Designing a minibinder against a MarR family regulator

The target is a MarR family DNA-binding transcriptional regulator from Eubacteriales, or possibly one domain of it.

Target sequence: MEDFTTFVCYQLKATMKKVEKYITQEMSQFGLNMAQSFILFTLLEKDGSTLTEIGNRAQIENSSLTTMVDKLEKEGLVERRLYPEDRRVVKLYITPKGRELGEKILAEGSKFNKYLRNNMPGDVEVFFQNLNAISESIDRLNEDKK

Starting binder, 72 residues long: MTKEEREEAKEREIQILKDRQYELYEEEEKLFEMLDSGNLGGYTEEEVKAMIEALWDEVWKIARRIEKLNKQ

Predicted complex (target, then binder):
């Protein structure tokens, strides 16, 4: 029997699950999942981002994004405002409470990221190149199906 | 109870809470997949969103408990 654990998709899934579990449990006192954290990070980078910009940057589907933003707003971490020149455009702003929480989470995430990068053998840029190559290969396969 | 025994009991409680919170996040992921796909399993969209909100309420209660324990 071929060892299926050597498959790229298996390794990616298994590794991602380990990383997600570890950092989620290290962030347990903050009460936000990774996607919600990425929403806050996007706003720390550019306050007043549109929901489309946030969804693209944080890689969150529109239906999920709307639901997550509803909760973040209910908890006082962000607030929606209509874009003055086109009322169909919703901009999201981080609140002082959201900024404080987001900065704490970002600091812990950066520390963890530095640990991961420092413990990779070889050139970390080759690792990112390989991840990107996989992503682009899937895009090509999906395009060929059209 | 010794100080070391109290600290160990606290750490065990925190780990139980972290494990429960992670289970809630796994369930949340499944509910968001239902919303994103439109395959709602016989529920309405509003029902799925209510399930997510209930999970978040429990996640937040656990987070507050962990925060309090860390201060002890």
């Amino acid at each position: 029997m071929e060892d299926f654990t050597t498959f790229v998709c298996y390794q990616l899934k298994a590794t991602m699950k380990k990383v997600e579990k570890y950092i989620t449990q290290e962030m347990s006192q903050f009460g936000l999942n990774m996607a919600q954290s990425f929403i806050l990070f996007t706003l720390l980078e550019k306050d007043g981002s549109t929901l489309t910009e946030i969804g693209n940057r944080a890689q969150i589907e529109n239906s999920s994004l709307t639901t997550m933003v509803d909760k973040l707003e209910k908890e006082g971490l962000v607030e929606r405002r209509l874009y003055p020149e086109d009322r169909r455009v919703v901009k999201l702003y981080i609140t002082p409470k959201g900024r404080e929480l987001g900065e704490k989470i970002l600091a812990e995430g950066s520390k963890f990221n530095k640990y991961l990068r420092n413990n990779m053998p070889g050139d970390v840029e080759v690792f990112f190149q390989n991840l990107n190559a996989i992503s682009e290969s899937i895009d090509r396969l999906n395009e060929d199906k059209k | 109870m010794t100080k070391e025994e109290r600290e160990e009991a606290k750490e065990r409680e925190i780990q139980i809470l972290k494990d429960r919170q992670y289970e809630l996040y796994e369930e949340e992921e499944k509910l968001f997949e239902m919303l994103d796909s439109g395959n709602l399993g016989g529920y309405t969209e509003e029902e799925v969103k209510a399930m997510i909100e209930a999970l978040w309420d429990e996640v937040w209660k656990i987070a507050r408990r962990i925060e309090k324990l860390n201060k002890q």

The site is mostly helical. It takes in the target's stretch from Lys17 to Gln36, including a loop at Gly31, Leu32 and Asn33, and a second stretch from Glu61 to Leu77. The binder faces it with two helices. All structures and changes in binding here are computed, and none has been checked by measurement. Each round makes substitutions in the working design, the best so far, and is judged against it.

Q: Is p.Tyr22His predicted to make the binder–target association less stable?

A: Yes, less stable. On the binder's first helix, Tyr22 rests against target Lys21 and Thr24. Histidine keeps only Lys21, which suggests that the smaller ring covers too little of this helix. We keep tyrosine.

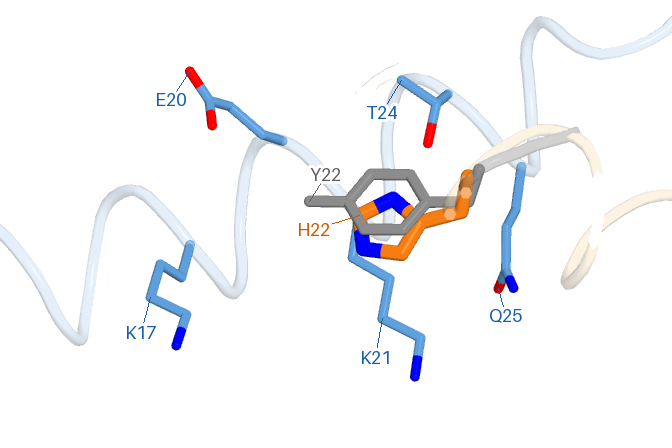
The p.Tyr22His site near target Lys21 and Thr24, with the old side chain gray, the new one orange and target residues blue. Dashes in these pictures mark polar contacts in a single prediction; the text counts only contacts that most of the models share.

Q: What is the predicted effect of p.Tyr25His on binding?

A: Neutral. Binder Tyr25, a turn further along, touches target Thr24, Leu32 and Asn33 and hydrogen-bonds to the Leu32 backbone. Histidine holds Thr24 and Asn33 but lets go of Leu32, apparently at little cost. With nothing gained, tyrosine stays.

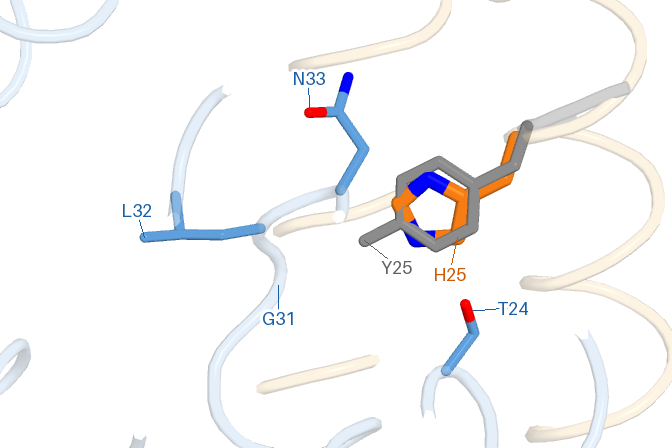
Close-up of p.Tyr25His with target Thr24, Gly31, Leu32 and Asn33.

Q: Would we expect p.Lys18Leu to raise or lower binding?

A: Lower it, and by a lot. Lys18, on the binder's first helix, lies against target Gln25 and Ser28. With leucine the binder cannot be placed reliably, so we have no new contacts to read. A long, charged side chain may suit this polar patch better, and lysine stays.

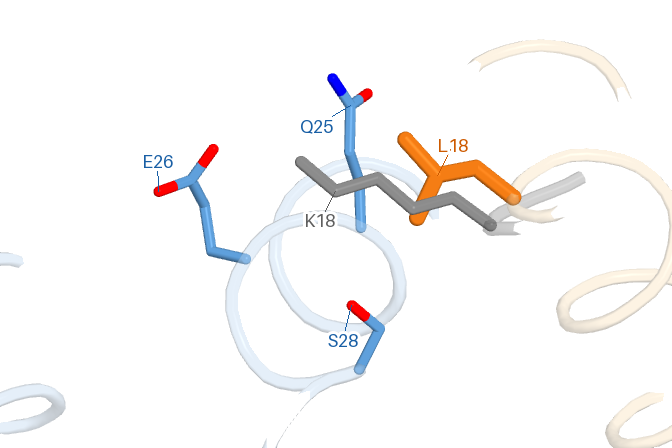
Close-up of p.Lys18Leu with target Gln25, Glu26 and Ser28.

Q: Say we engineer p.Phe32Tyr into the binder. Gain, loss or no real change in predicted binding?

A: Gain. Both rings sit on the first helix against target Ser64, Thr67 and Met68. Nearby, binder Glu28 switches its hydrogen bond from target Asn33 to Gln36, and binder Tyr25 and Leu35 gain hydrogen bonds, while binder Asp57 loses its salt bridge to target Lys71. The added hydroxyl may suit these partly polar surroundings, though it shows no bond of its own. Tyr32 joins the working design.

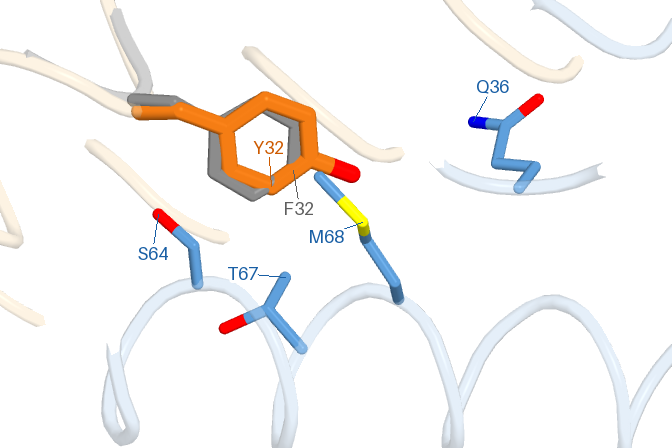
Close-up of p.Phe32Tyr with target Gln36, Ser64, Thr67 and Met68.

Q: What verdict would you give p.Glu67Gln?

A: Neutral; predicted binding is flat. Glu67, on the binder's second helix, only grazes target Gln29. Glutamine settles against it and hydrogen-bonds to its backbone, but binder Asn70 loses its own bond to Gln29. The changes plausibly cancel, and we keep glutamate.

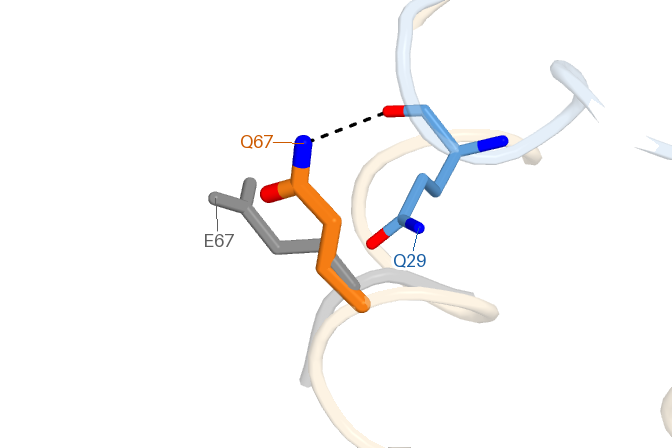
Close-up of p.Glu67Gln with target Gln29.

Q: Is p.Trp56Glu expected to make the association less stable?

A: No, it becomes more stable. Trp56, on the binder's second helix, lies against target Gln36, Lys71 and Leu72. Glutamate hydrogen-bonds to Gln36 and stays beside Lys71, so a small acidic group seems to suit this polar, positive spot. The salt bridge from binder Asp57 to Lys71 returns, while the hydrogen-bond changes that came with Tyr32 reverse. We carry Glu56 forward.

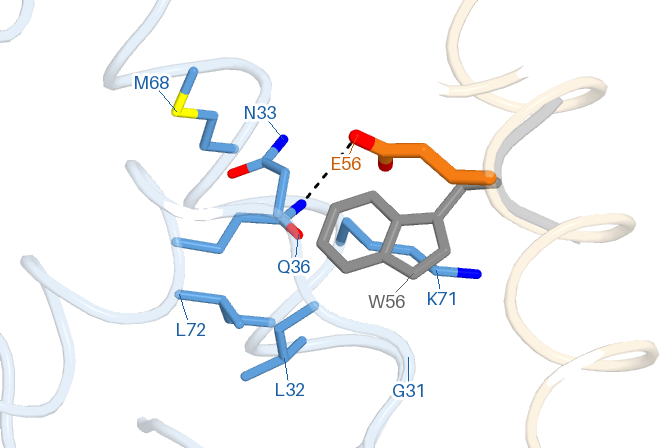
Close-up of p.Trp56Glu with target Gln36, Met68, Lys71 and Leu72.

Q: How should p.Ala9Met affect binding?

A: Neutral, by prediction. Early in the binder's first helix, neither alanine nor methionine makes lasting contact with the target, so the extra length presumably has nothing to grip. Alanine stays.

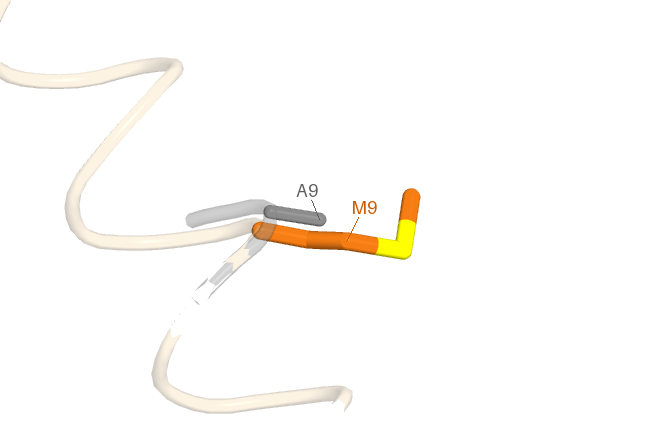
Close-up of p.Ala9Met, with no target residue near enough to draw.

Q: Would p.Glu28Phe be expected to raise or lower binding?

A: Lower it sharply. Glu28, on the binder's first helix, hydrogen-bonds to target Asn33, which phenylalanine merely brushes. A bulky, nonpolar ring probably fits badly beside this polar loop residue, although the contacts alone do not explain so large a drop. We drop the substitution.

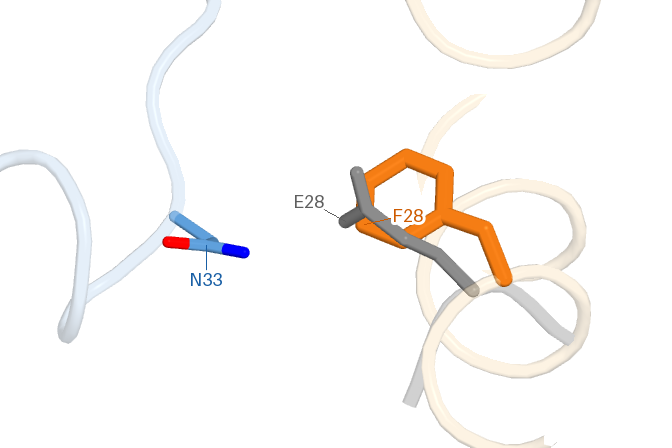
Close-up of p.Glu28Phe with target Asn33.

Q: Say we make p.Tyr32Leu and p.Glu67Asp together. Gain, loss or no real change?

A: A predicted loss. Binder Leu32 keeps target Ser64 and Thr67 but no longer reaches Met68, while binder Asp67 sits closer against target Gln29. Hydrogen bonds from the binder to target Asn33 and Ser63 also go. Losing the ring is a plausible cause, but this round cannot separate the substitutions. Neither is kept.

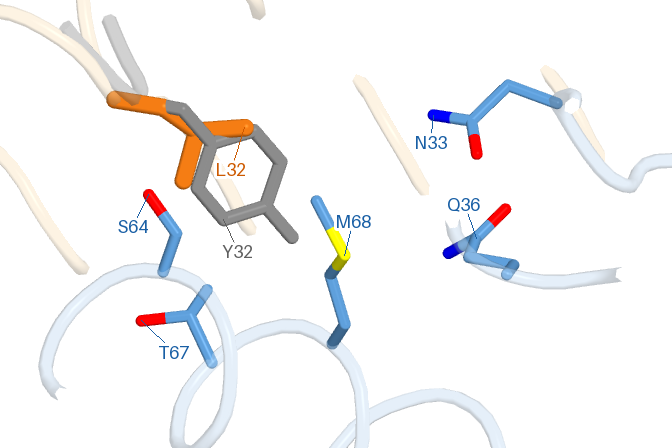
Close-up of p.Tyr32Leu with target Ser64, Thr67 and Met68.

Q: What is your verdict on p.Ala63Phe?

A: Strongly unfavourable; predicted binding falls steeply. Ala63, on the binder's second helix, sits against target Gln29. With phenylalanine, no dependable bound arrangement emerges. The likely reading is that the helix passes too close to the target to admit a ring. Alanine stays.

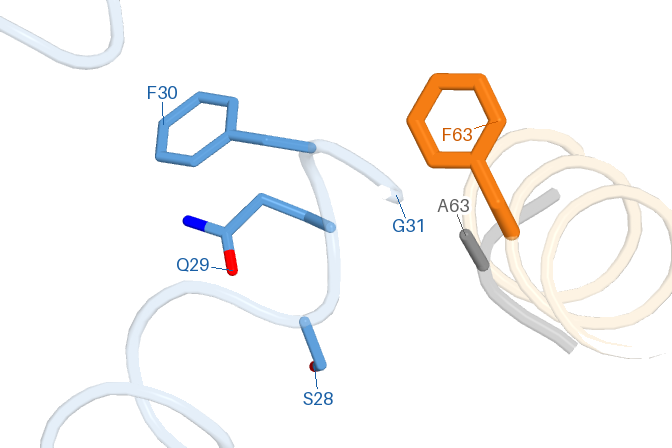
Close-up of p.Ala63Phe with target Ser28, Gln29, Phe30 and Gly31.

Q: Does p.Tyr32Ala make the modelled association less stable?

A: Yes, much less. Binder Tyr32 covers target Ser64, Thr67 and Met68, whereas alanine scarcely reaches Ser64. New hydrogen bonds from binder Tyr25 and Glu56 do not make up for it. This lone substitution supports the idea that the patch needs a large side chain, and we keep tyrosine.

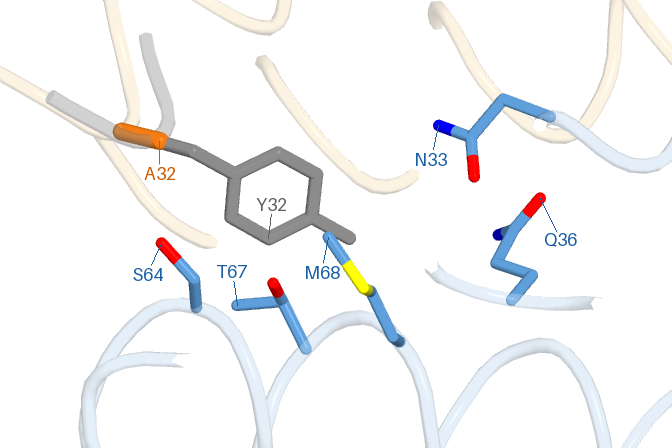
Close-up of p.Tyr32Ala with target Ser64, Thr67 and Met68.

Q: What, in brief, is the computed effect of p.Ile66Ser on binding?

A: Strongly negative. Ile66, on the binder's second helix, leans on target Ser28 and Gln29. Serine retains only Gln29, and binder Lys18 also leaves Ser28, forming a salt bridge with target Glu26. Isoleucine's nonpolar bulk probably holds this corner together, so it stays.

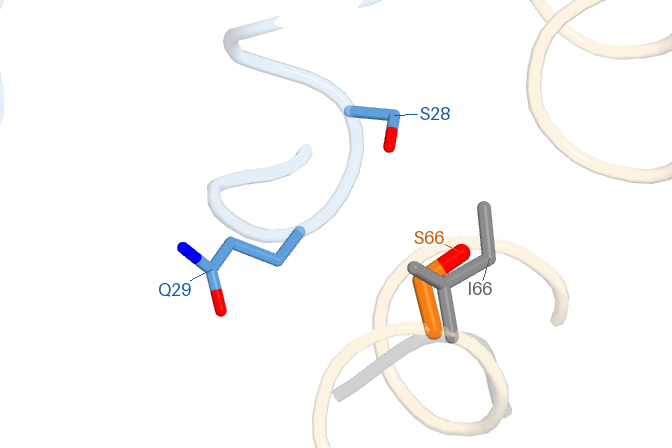
Close-up of p.Ile66Ser with target Ser28 and Gln29.

Q: Should we expect p.Asp36Glu to raise or lower binding?

A: Neither, most likely. Asp36, on the binder's first helix, touches target Glu61 and hydrogen-bonds to Ser63 and Ser64. The longer glutamate loses the bonds to Ser63 and the Ser64 backbone, but lies against Ser64 and still bonds to its side chain. Either acid seems to serve, and aspartate remains.

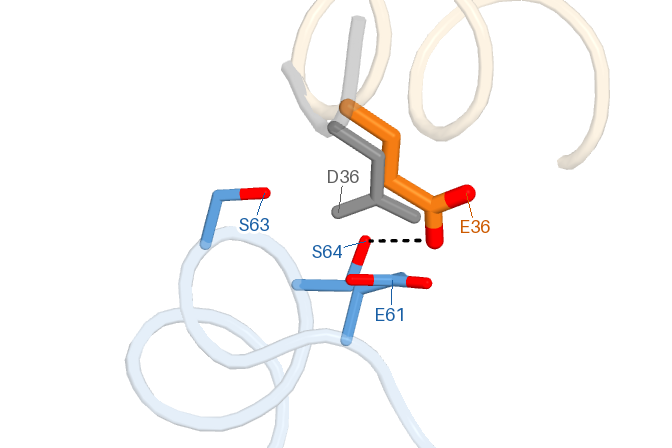
Close-up of p.Asp36Glu with target Glu61, Ser63 and Ser64.

Q: Suppose we introduce p.Gln15Phe. Gain, loss or no real change?

A: No real change is predicted. Gln15, on the binder's first helix, just skims target Gln25, and phenylalanine finds no regular partner. Distant binder Trp60 picks up target Leu77 and Leu101 without evident benefit. We keep glutamine.

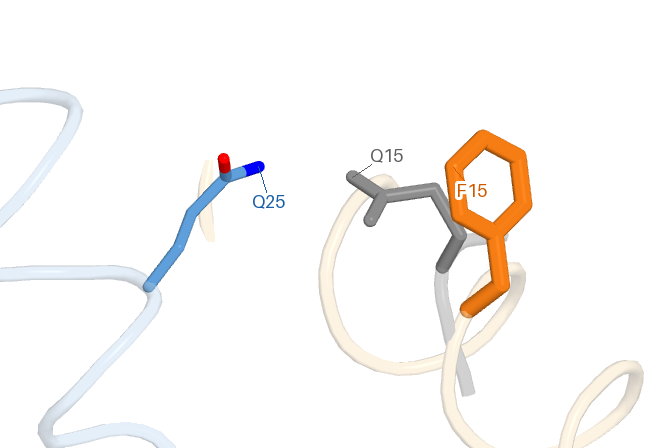
Close-up of p.Gln15Phe with target Gln25.

Q: How would you judge p.Arg64His?

A: Neutral; computed binding holds level. In the working design, Arg64 on the binder's second helix has no persistent target contact, and histidine has none either. Nearby binder Trp60 trades target Gly31 for Leu77, seemingly an even exchange. Arginine stays.

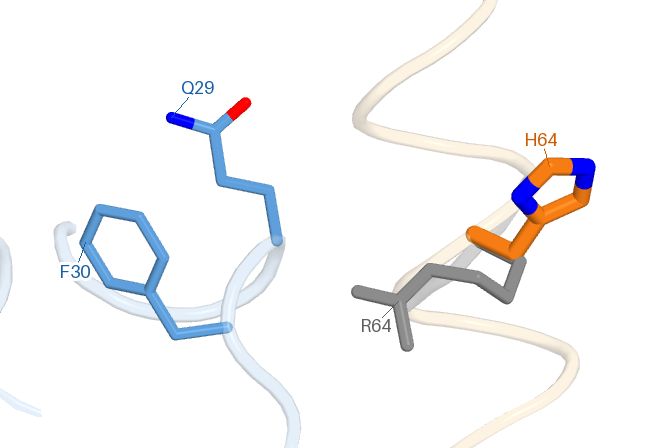
Close-up of p.Arg64His with target Gln29 and Phe30.

Q: Are p.Glu28Ala and p.Lys61Ala together predicted to make the association less stable?

A: No, more stable. Binder Ala28 gives up the hydrogen bond to target Asn33, and binder position 61, on the second helix, stays clear of the target either way. Binder Trp60 gains target Leu77 and Leu101, and the backbone of binder Glu56 bonds to target Lys71. Those same contacts appeared with p.Gln15Phe to no effect, so they do not explain the gain, nor can we credit either alanine alone. The Asn33 bond does look dispensable, pointing to bulk as the trouble with Phe28. Both alanines are carried forward.

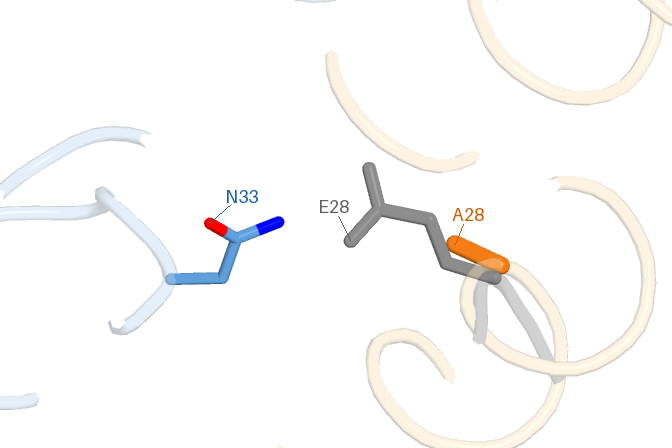
Close-up of p.Glu28Ala with target Asn33.

Q: In a word or two, what is the predicted effect of p.Gln21Arg on binding?

A: Very negative. Gln21, on the binder's first helix, lies against target Ser28 and hydrogen-bonds to its backbone. Arginine still touches Ser28 but bonds instead to the backbones of target Thr24 and Phe30. Binder Trp60 loses its bond to target Glu75 and its contact with Leu101, suggesting that the longer side chain disturbs the wider fit. We keep glutamine.

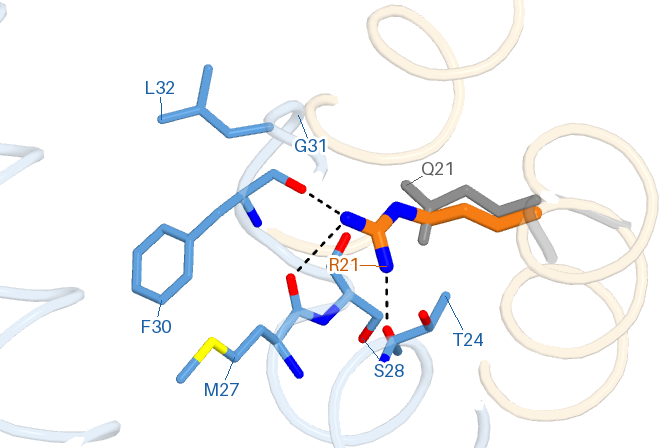
Close-up of p.Gln21Arg with target Thr24, Ser28 and Phe30.

The best design overall carries p.Glu28Ala, p.Phe32Tyr, p.Trp56Glu and p.Lys61Ala. It is predicted to bind far better than the starting design, and its interface is modelled with confidence.

Final sequence: MTKEEREEAKEREIQILKDRQYELYEEAEKLYEMLDSGNLGGYTEEEVKAMIEALEDEVWAIARRIEKLNKQ

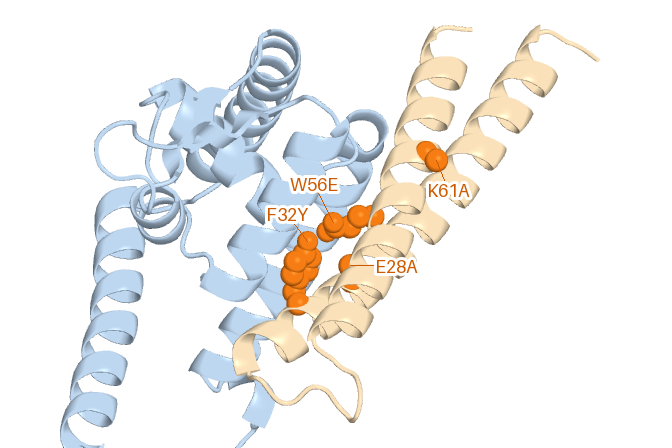
The final complex, with the target pale blue, the binder pale orange and side chains that differ from the start as orange spheres.

So what does this target want? On the binder's first helix, the predictions favor Lys18 and Gln21 beside target Ser28, Tyr22 across target Lys21 and Thr24, and a large ring at 32, preferably tyrosine, over target Ser64, Thr67 and Met68. Position 25 accepts tyrosine or histidine, and 36 accepts either acid.

On the second helix, they favor glutamate at 56 by target Gln36 and Lys71, a small residue at 63 against target Gln29, and isoleucine's bulk at 66. Binder Glu53 and Asp57 form salt bridges in the target's Lys71 and Lys74 region, and binder Trp60 reaches target Leu32, Leu77 and Leu101, though none of these binder positions was varied. Alanines at binder 28 and 61 are favored as a pair.

The predictions argue against phenylalanine at binder 28 or 63, leucine at 18, arginine at 21, and smaller side chains at 22, 32 or 66. An extra hydrogen bond is no guarantee of better predicted binding, and the lone substitutions tried at binder 9, 15, 64 and 67 make little difference.